# Design review: an antibody Fv against a bacterial heavy metal transport/detoxification protein

Target sequence: MKFKVKNVNCINCVNLIKNSLQDEYGPIDIDLENKILNVNLQEEQLENFKNEIQDLGFEIVERI

Starting Fv: VH: EVQLVESGGGLVKPGGSLKLSCAASGFTFEDYAMSWVRQTPEKRLEWVATIIQYNGAEYYPDSVKGRFTISRDNAKNSLYLQMSSLRSEDTAMYYCARHPPDPRLLHLMDYWGQGTSVTVSS VL: EIVLTQSPALMAASPGEKVTITCSVSLSISTKRLFWYQQKSETSPKPWIYGASNLISGVPVRFSGSGSGTSYSLTISSMEAEDAATYYCQQYSGVLITFGGGTKLEIK

Predicted starting complex, target first:
């Protein structure tokens, strides 16, 4: 799944997301220039993933 | 040794302004999210503001949004709270608090300062 | 906004009594989002329990935390005089933080 993200402004933001969430959700790719996050989620994981992104101070804007 | 020392509290009239400071030492300040939390005379704890270390994003409850501004100066190891349009209900002890970067402790406040007192009274 | 309601607001216990303090949450939350603090007179709050049930380092083993969803508890298996304090629960949702109203625990 691909998402447009908000507040992901720096490489430290990318590293925080990866270090916090990759163990649970698998590999996370972030295009910092275009604000696009790519992760292989099951549909039942989607709401938890969004909530955990918000907990870190970031936001999932929309699914692409 | 982690230390947080608040200052700048005092007596102010309703509608007035005040700037609080928090001096941090004993840790790498720029690596930590920081908060202001206040304790009312009734001993209720109220979260006031958080600033995120990675992007500088600021978060506020509706009760202070638009009136209070959190900021930080990493070069001075200092956290600030600019308060304006003060009301009697803003009367409290204001604490500076640190968030550990550990995901298991996300948004726990592991160290708190001693507080600085703000009284808003006509 | 997620509201935390603590009960009781005030209680007293004799040495050796079991104490239970409750924190009710207005919406179901995961246990990782719930914390407890201890505050003694004239001091700032200290972290006490994280993730609903895990003791902060240095917290006596007579303390425990439990609960899930909308209902959480802090329990002292055998009250000691040093446990007299005010206890607060806290939650987070996103970066937004709320506290319970506190439970003042006194020694008889």
């Amino acid at each position: 799944m691909k998402f447009k993200v908000k507040n992901v402004n720096c490489i430290n933001c990318v590293n925080l997301i990866k270090n916090s969430l990759q163990d649970e959700y698998g590999p996370i790719d972030i295009d910092l220039e275009n604000k696009i996050l790519n992760v292989n989620l099951q549909e039942e994981q989607l709401e938890n993933f969004k909530n955990e992104i918000q907990d870190l101070g970031f936001e999932i804007v929309e699914r692409i | 040794e982690v230390q947080l020392v608040e200052s700048g509290g005092g007596l102010v009239k309703p509608g007035g302004s005040l700037k609080l400071s928090c001096a941090a030492s004993g840790f790498t300040f720029e690596d930590y999210a920081m908060s202001w939390v206040r304790q009312t005379p009734e001993k209720r704890l109220e979260w006031v503001a958080t600033i995120i270390q990675y992007n500088g994003a600021e978060y506020y409850p509706d009760s202070v949004k638009g009136r209070f501004t959190i900021s930080r100066d990493n070069a001075k190891n200092s956290l600030y709270l600019q308060m304006s349009s003060l009301r009697s209900e803003d009367t409290a002890m204001y604490y500076c608090a640190r968030h550990p970067p550990d995901p298991r402790l996300l948004h726990l406040m592991d160290y708190w300062g001693q507080g600085t007192s703000v009284t808003v009274s006509s | 906004e997620i509201v935390l309601t603590q009960s009781p607001a005030l209680m007293a216990a004799s040495p050796g009594e079991k104490v239970t303090i409750t924190c009710s949450v207005s919406l179901s939350i995961s246990t990782k989002r719930l914390f407890w603090y201890q505050q003694k007179s004239e001091t700032s709050p200290k972290p006490w329990i994280y993730g609903a049930s895990n003791l902060i380092s240095g917290v006596p083993v007579r303390f425990s935390g439990s609960g899930s969803g909308t209902s959480y508890s802090l329990t002292i298996s055998s009250m000691e005089a040093e446990d007299a304090a005010t206890y607060y629960c806290q939650q987070y949702s996103g970066v937004l933080i709320t506290f319970g109203g506190g439970t003042k625990l006194e020694i008889k």

The site on this metal transport/detoxification protein spans helical residues N12, C13, L16, S20, N51, E52, Q54, D55 and L56, and loop residues N7, N9, C10, G57 and F58. Initially, the Fv's CDR-H2 meets target N7, N12, L16 and G57, CDR-H3 meets D55 and L56, and the light chain meets E52 and D55.

Binder residues are labelled heavy or light and numbered sequentially along each chain. All structures and binding effects here are computed, and only experiments could confirm them.

## Heavy Y54R

Heavy Y54, in CDR-H2, packs against target N12 and L16. Arginine here lowers predicted affinity relative to the starting design, which remains the lead. It keeps only the N12 contact, and a flexible, charged side chain probably suits this partly hydrophobic patch less than a ring does.

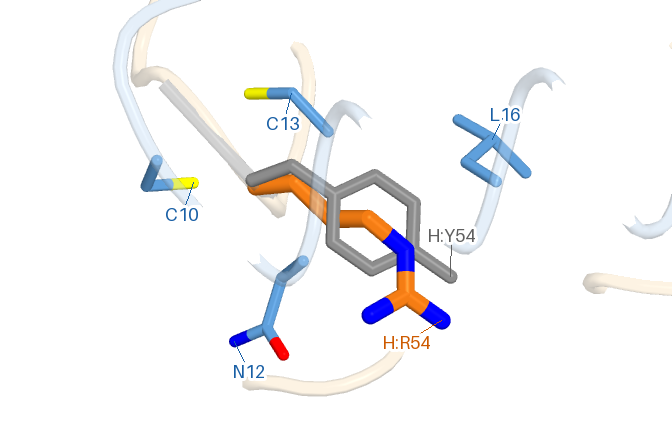
Heavy Y54R beside target C10, N12, C13 and L16, with the old side chain gray, the new one orange and target residues blue. Dashes in these pictures mark polar contacts in a single prediction; the description keeps to bonds found in a majority of the models.

## Heavy Q53P/Y54F

Heavy Q53 has no steady target contact, while Y54 lies against target N12 and L16. In simulations, this candidate is predicted to bind more favorably and becomes the current lead. P53 makes no steady contact, and F54 touches only N12, so losing L16 cannot alone explain the arginine result. Proline may stiffen the loop while phenylalanine preserves the ring, but their contributions cannot be separated.

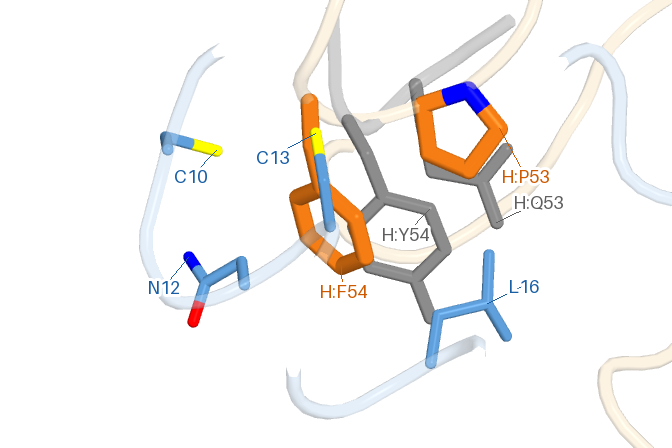
Heavy Q53P/Y54F with target C10, N12, C13 and L16.

## Heavy N55E

Heavy N55, in CDR-H2, hydrogen-bonds to the target N7 backbone. N55E is a large predicted loss for binding and is dropped. No reliable complex emerges, perhaps because glutamate is longer, charged and unable to donate a hydrogen bond as the amide can.

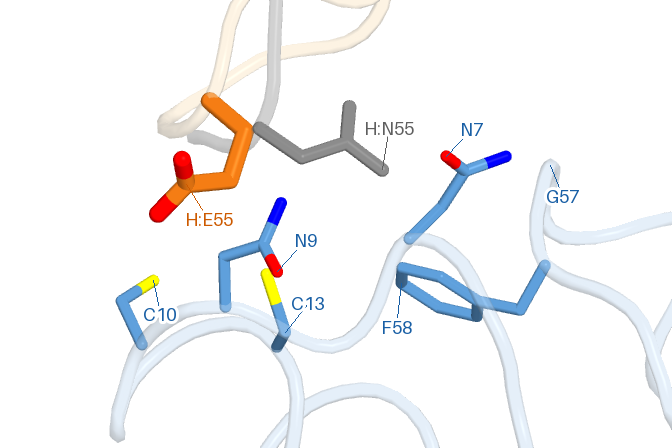
Heavy N55E with target N7, N9, C10, C13, G57 and F58.

## Heavy P101T

Heavy P101, in CDR-H3, makes no lasting contact with the target. Checked in silico, P101T looks like an upgrade and is carried forward. Threonine also stays off the target, but light K32 gains packing against target E52. The benefit may be indirect, through a less constrained loop.

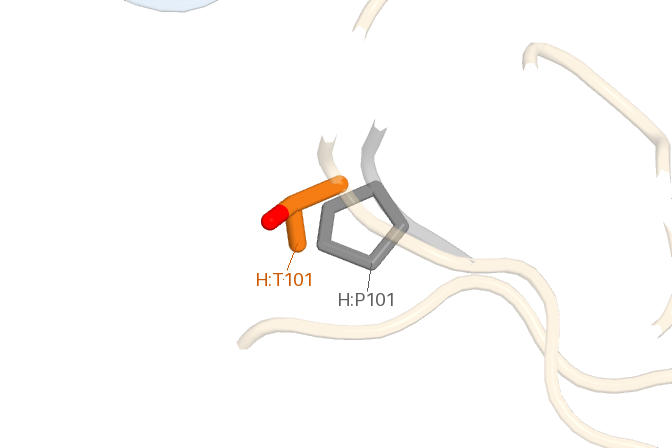
Heavy P101T, with no target residue close enough to draw.

## Heavy N55L/P103M

Heavy N55 bonds to the target N7 backbone, and heavy P103, in CDR-H3, rests on target S20. With both mutations, predicted binding falls below the current lead, which stands. L55 packs against target N7, C13 and F58, and M103 reaches L56 as well as S20. However, the hydrogen bond disappears, as does light K32's packing on target E52. The added hydrophobic contact apparently fails to compensate, though either mutation could be responsible.

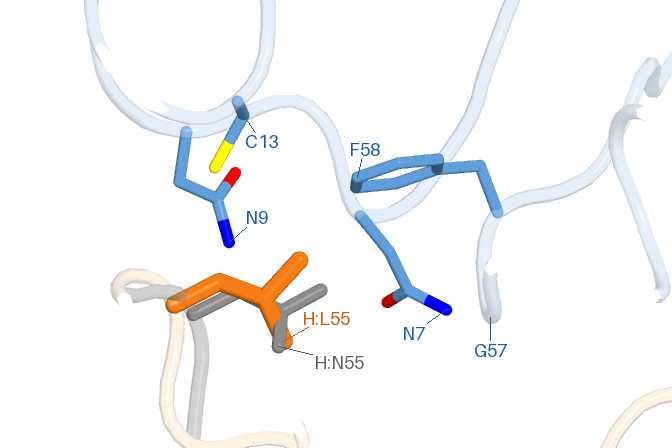
Heavy N55L with target N7, N9, C13, G57 and F58.

## Heavy A57Q

Heavy A57, in CDR-H2, has no steady partner on the target. Glutamine raises predicted affinity and joins the lead. It packs against target N7, suggesting that a longer, neutral polar side chain spans a gap that alanine leaves open.

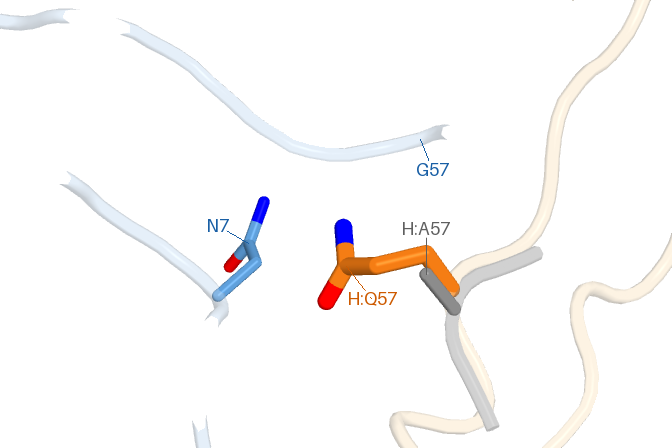
Heavy A57Q with target N7 and G57.

## Heavy I52H

Heavy I52, in CDR-H2, only grazes target L56 and G57. In the modelled complex, I52H is expected to bind far less favorably than the current lead and is discarded. Histidine hydrogen-bonds to the target L56 backbone, but a bond the lead makes from heavy N55 to the target G57 backbone is lost. The rigid polar ring may disturb its neighbors.

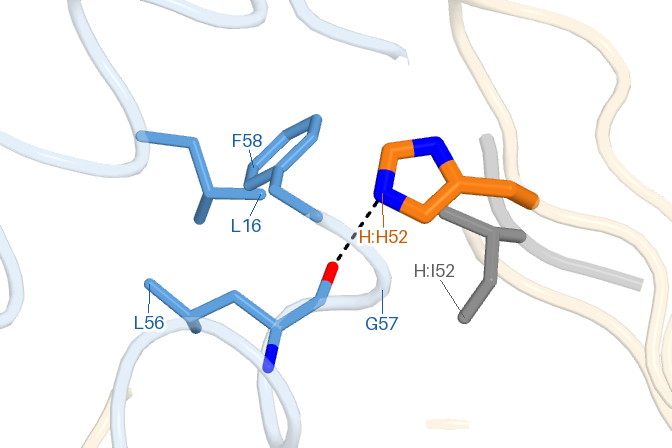
Heavy I52H with target L16, L56, G57 and F58.

## Heavy N55T/light V95L

In the current lead, heavy N55 bonds to the backbone of target N7 and G57, while light V95, in CDR-L3, brushes target Q54, D55 and G57. The pair is a large predicted loss and is not kept. The complex cannot be modelled with confidence. Threonine may be too short to replace the amide, but the leucine could also contribute.

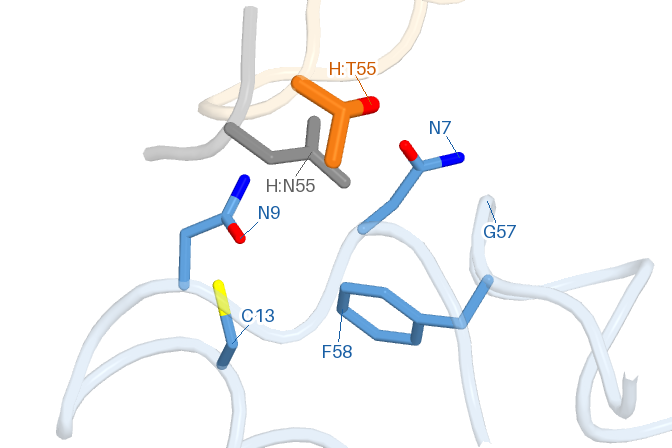
Heavy N55T with target N7, N9, C13, G57 and F58.

## Light R33G

Light R33, in CDR-L1, forms a salt bridge with target D55. Checked in silico, R33G looks like a severe downgrade, so arginine stays. The candidate has no dependable pose, plausibly because glycine leaves the acidic D55 without its charge partner and loosens the loop.

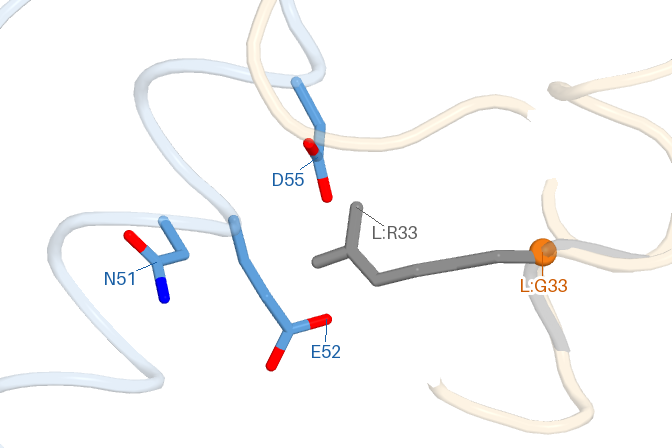
Light R33G, laid onto the earlier design's pose, with target N51, E52 and D55.

## Light K32Y

Neighboring light K32 forms a salt bridge with target E52. With tyrosine, predicted binding drops far below the current lead, which is retained. Again the binding mode is uncertain. A bulky neutral ring probably cannot replace a positive charge against this acidic helix.

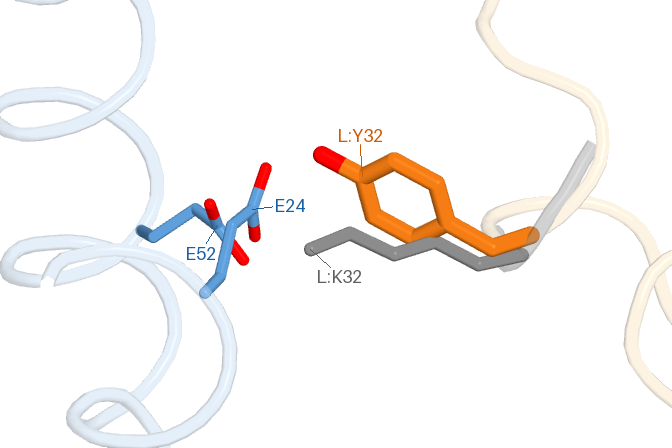
Light K32Y, laid onto the earlier design's pose, with target E24 and E52.

## Heavy I52R

Heavy I52 makes only glancing contact with target L56 and G57. Arginine sharply reduces predicted affinity and is rejected. No convincing pose results. Together with histidine, this suggests that bulky polar groups fit poorly beside target L56.

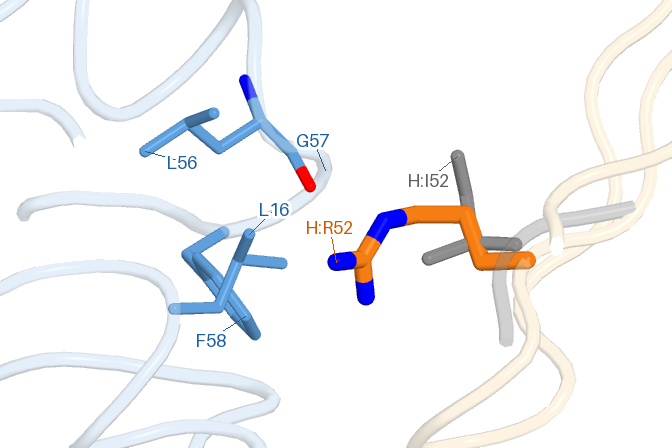
Heavy I52R, laid onto the earlier design's pose, with target L16, L56, G57 and F58.

## Light V95I

Light V95 sits at the edge of contact with target Q54, D55 and G57. In simulations, V95I is predicted to bind less favorably than the current lead, so valine remains. Isoleucine packs on target G57, so the contacts do not explain the decline. There may be little spare room here, which would also fit the candidate containing V95L.

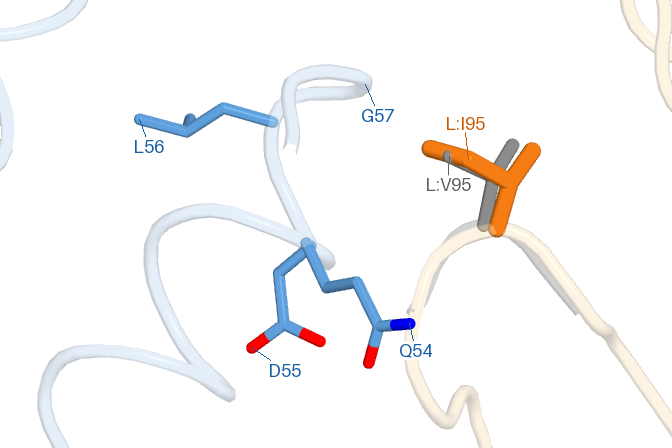
Light V95I with target Q54, D55, L56 and G57.

## Heavy I52M

The lead still has heavy I52 just skimming target L56 and G57. I52M is a predicted gain for binding and is adopted. Methionine packs against target L56. Flexible and nonpolar, it probably reaches the leucine without the polarity that histidine or arginine brings.

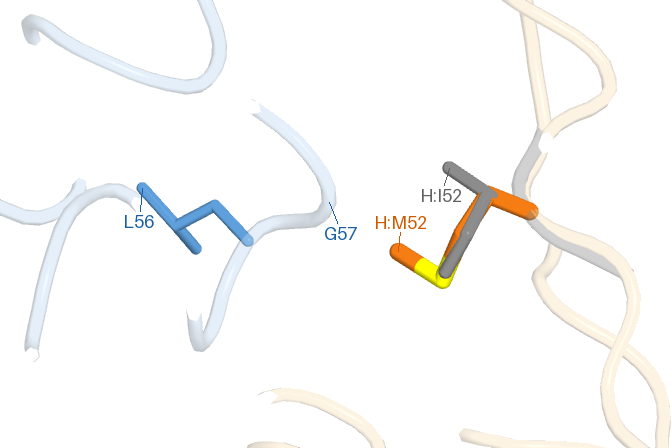
Heavy I52M with target L56 and G57.

## Heavy D102N

Heavy D102, in CDR-H3, has no persistent target contact. Checked in silico, D102N looks like a wash, and the lead is unchanged. Asparagine makes no steady contact either, so this charge appears to matter little by itself.

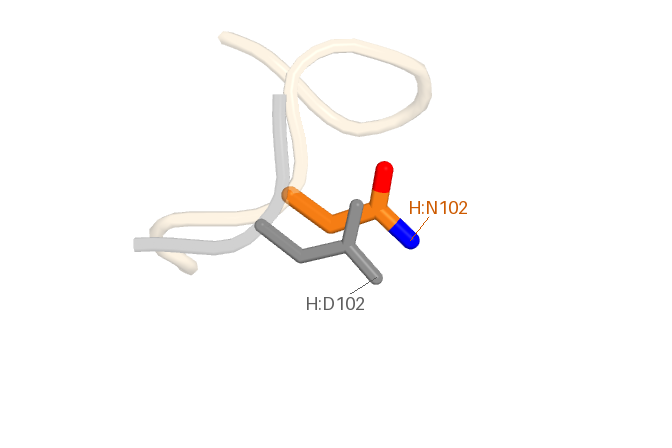
Heavy D102N, with no target residue near enough to draw.

## Heavy H99A/D102N

Neither heavy H99 nor D102, both in CDR-H3, steadily touches the target. With the two mutations, predicted binding rises above the current lead, and both are kept. The new residues also stay clear of the target, but heavy F54 gains packing on target L16 and light K32 regains it on target E52. Since D102N alone is about neutral, H99A probably drives the gain, perhaps by letting the loops settle, although it may need N102 alongside.

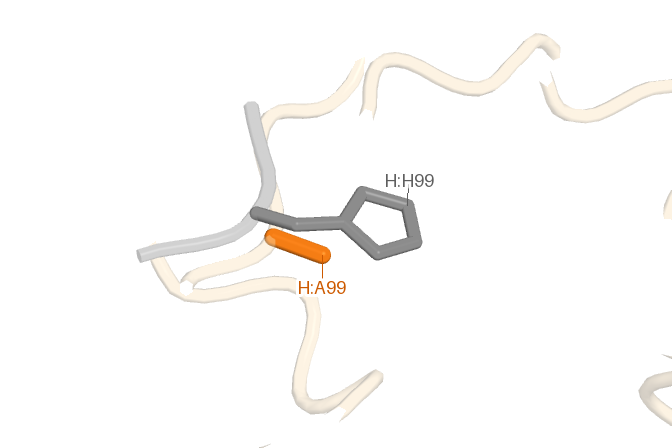
Heavy H99A, with no target residue within drawing range.

## The resulting design

The best design carries heavy I52M/Q53P/Y54F/A57Q/H99A/P101T/D102N and the original light chain. Its interface is confidently modelled, and it is predicted to bind far better than the start.

Final Fv: VH: EVQLVESGGGLVKPGGSLKLSCAASGFTFEDYAMSWVRQTPEKRLEWVATIMPFNGQEYYPDSVKGRFTISRDNAKNSLYLQMSSLRSEDTAMYYCARAPTNPRLLHLMDYWGQGTSVTVSS VL: EIVLTQSPALMAASPGEKVTITCSVSLSISTKRLFWYQQKSETSPKPWIYGASNLISGVPVRFSGSGSGTSYSLTISSMEAEDAATYYCQQYSGVLITFGGGTKLEIK

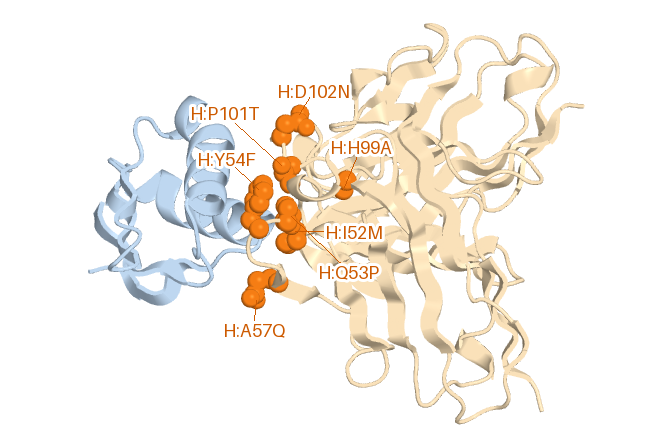
The whole final complex, with the target pale blue, the binder pale orange and side chains that differ from the start as orange spheres.

## What this target wants

The predictions favor positive charges at light 32 and 33, paired with target E52 and D55. Target D55 is further held by packing from light Y92 and heavy L106, and by hydrogen bonds involving heavy H107 and the light G94 backbone. Heavy P103 rests on target S20.

In CDR-H2, they favor asparagine at heavy 55 for the target N7 and G57 backbone, with heavy Y59 also bonding to G57. Around these, the preferred side chains are a flexible nonpolar one at heavy 52 against target L56, an aromatic ring at heavy 54 against N12 and L16, and glutamine at heavy 57 against N7. CDR-H3 positions away from the target, such as heavy 99 and 101, are also worth varying.

The predictions argue against removing either salt bridge, replacing heavy N55, putting bulky polar groups at heavy 52 or arginine at heavy 54, and enlarging light V95. They give little support to new contacts that cost an existing hydrogen bond to the target backbone.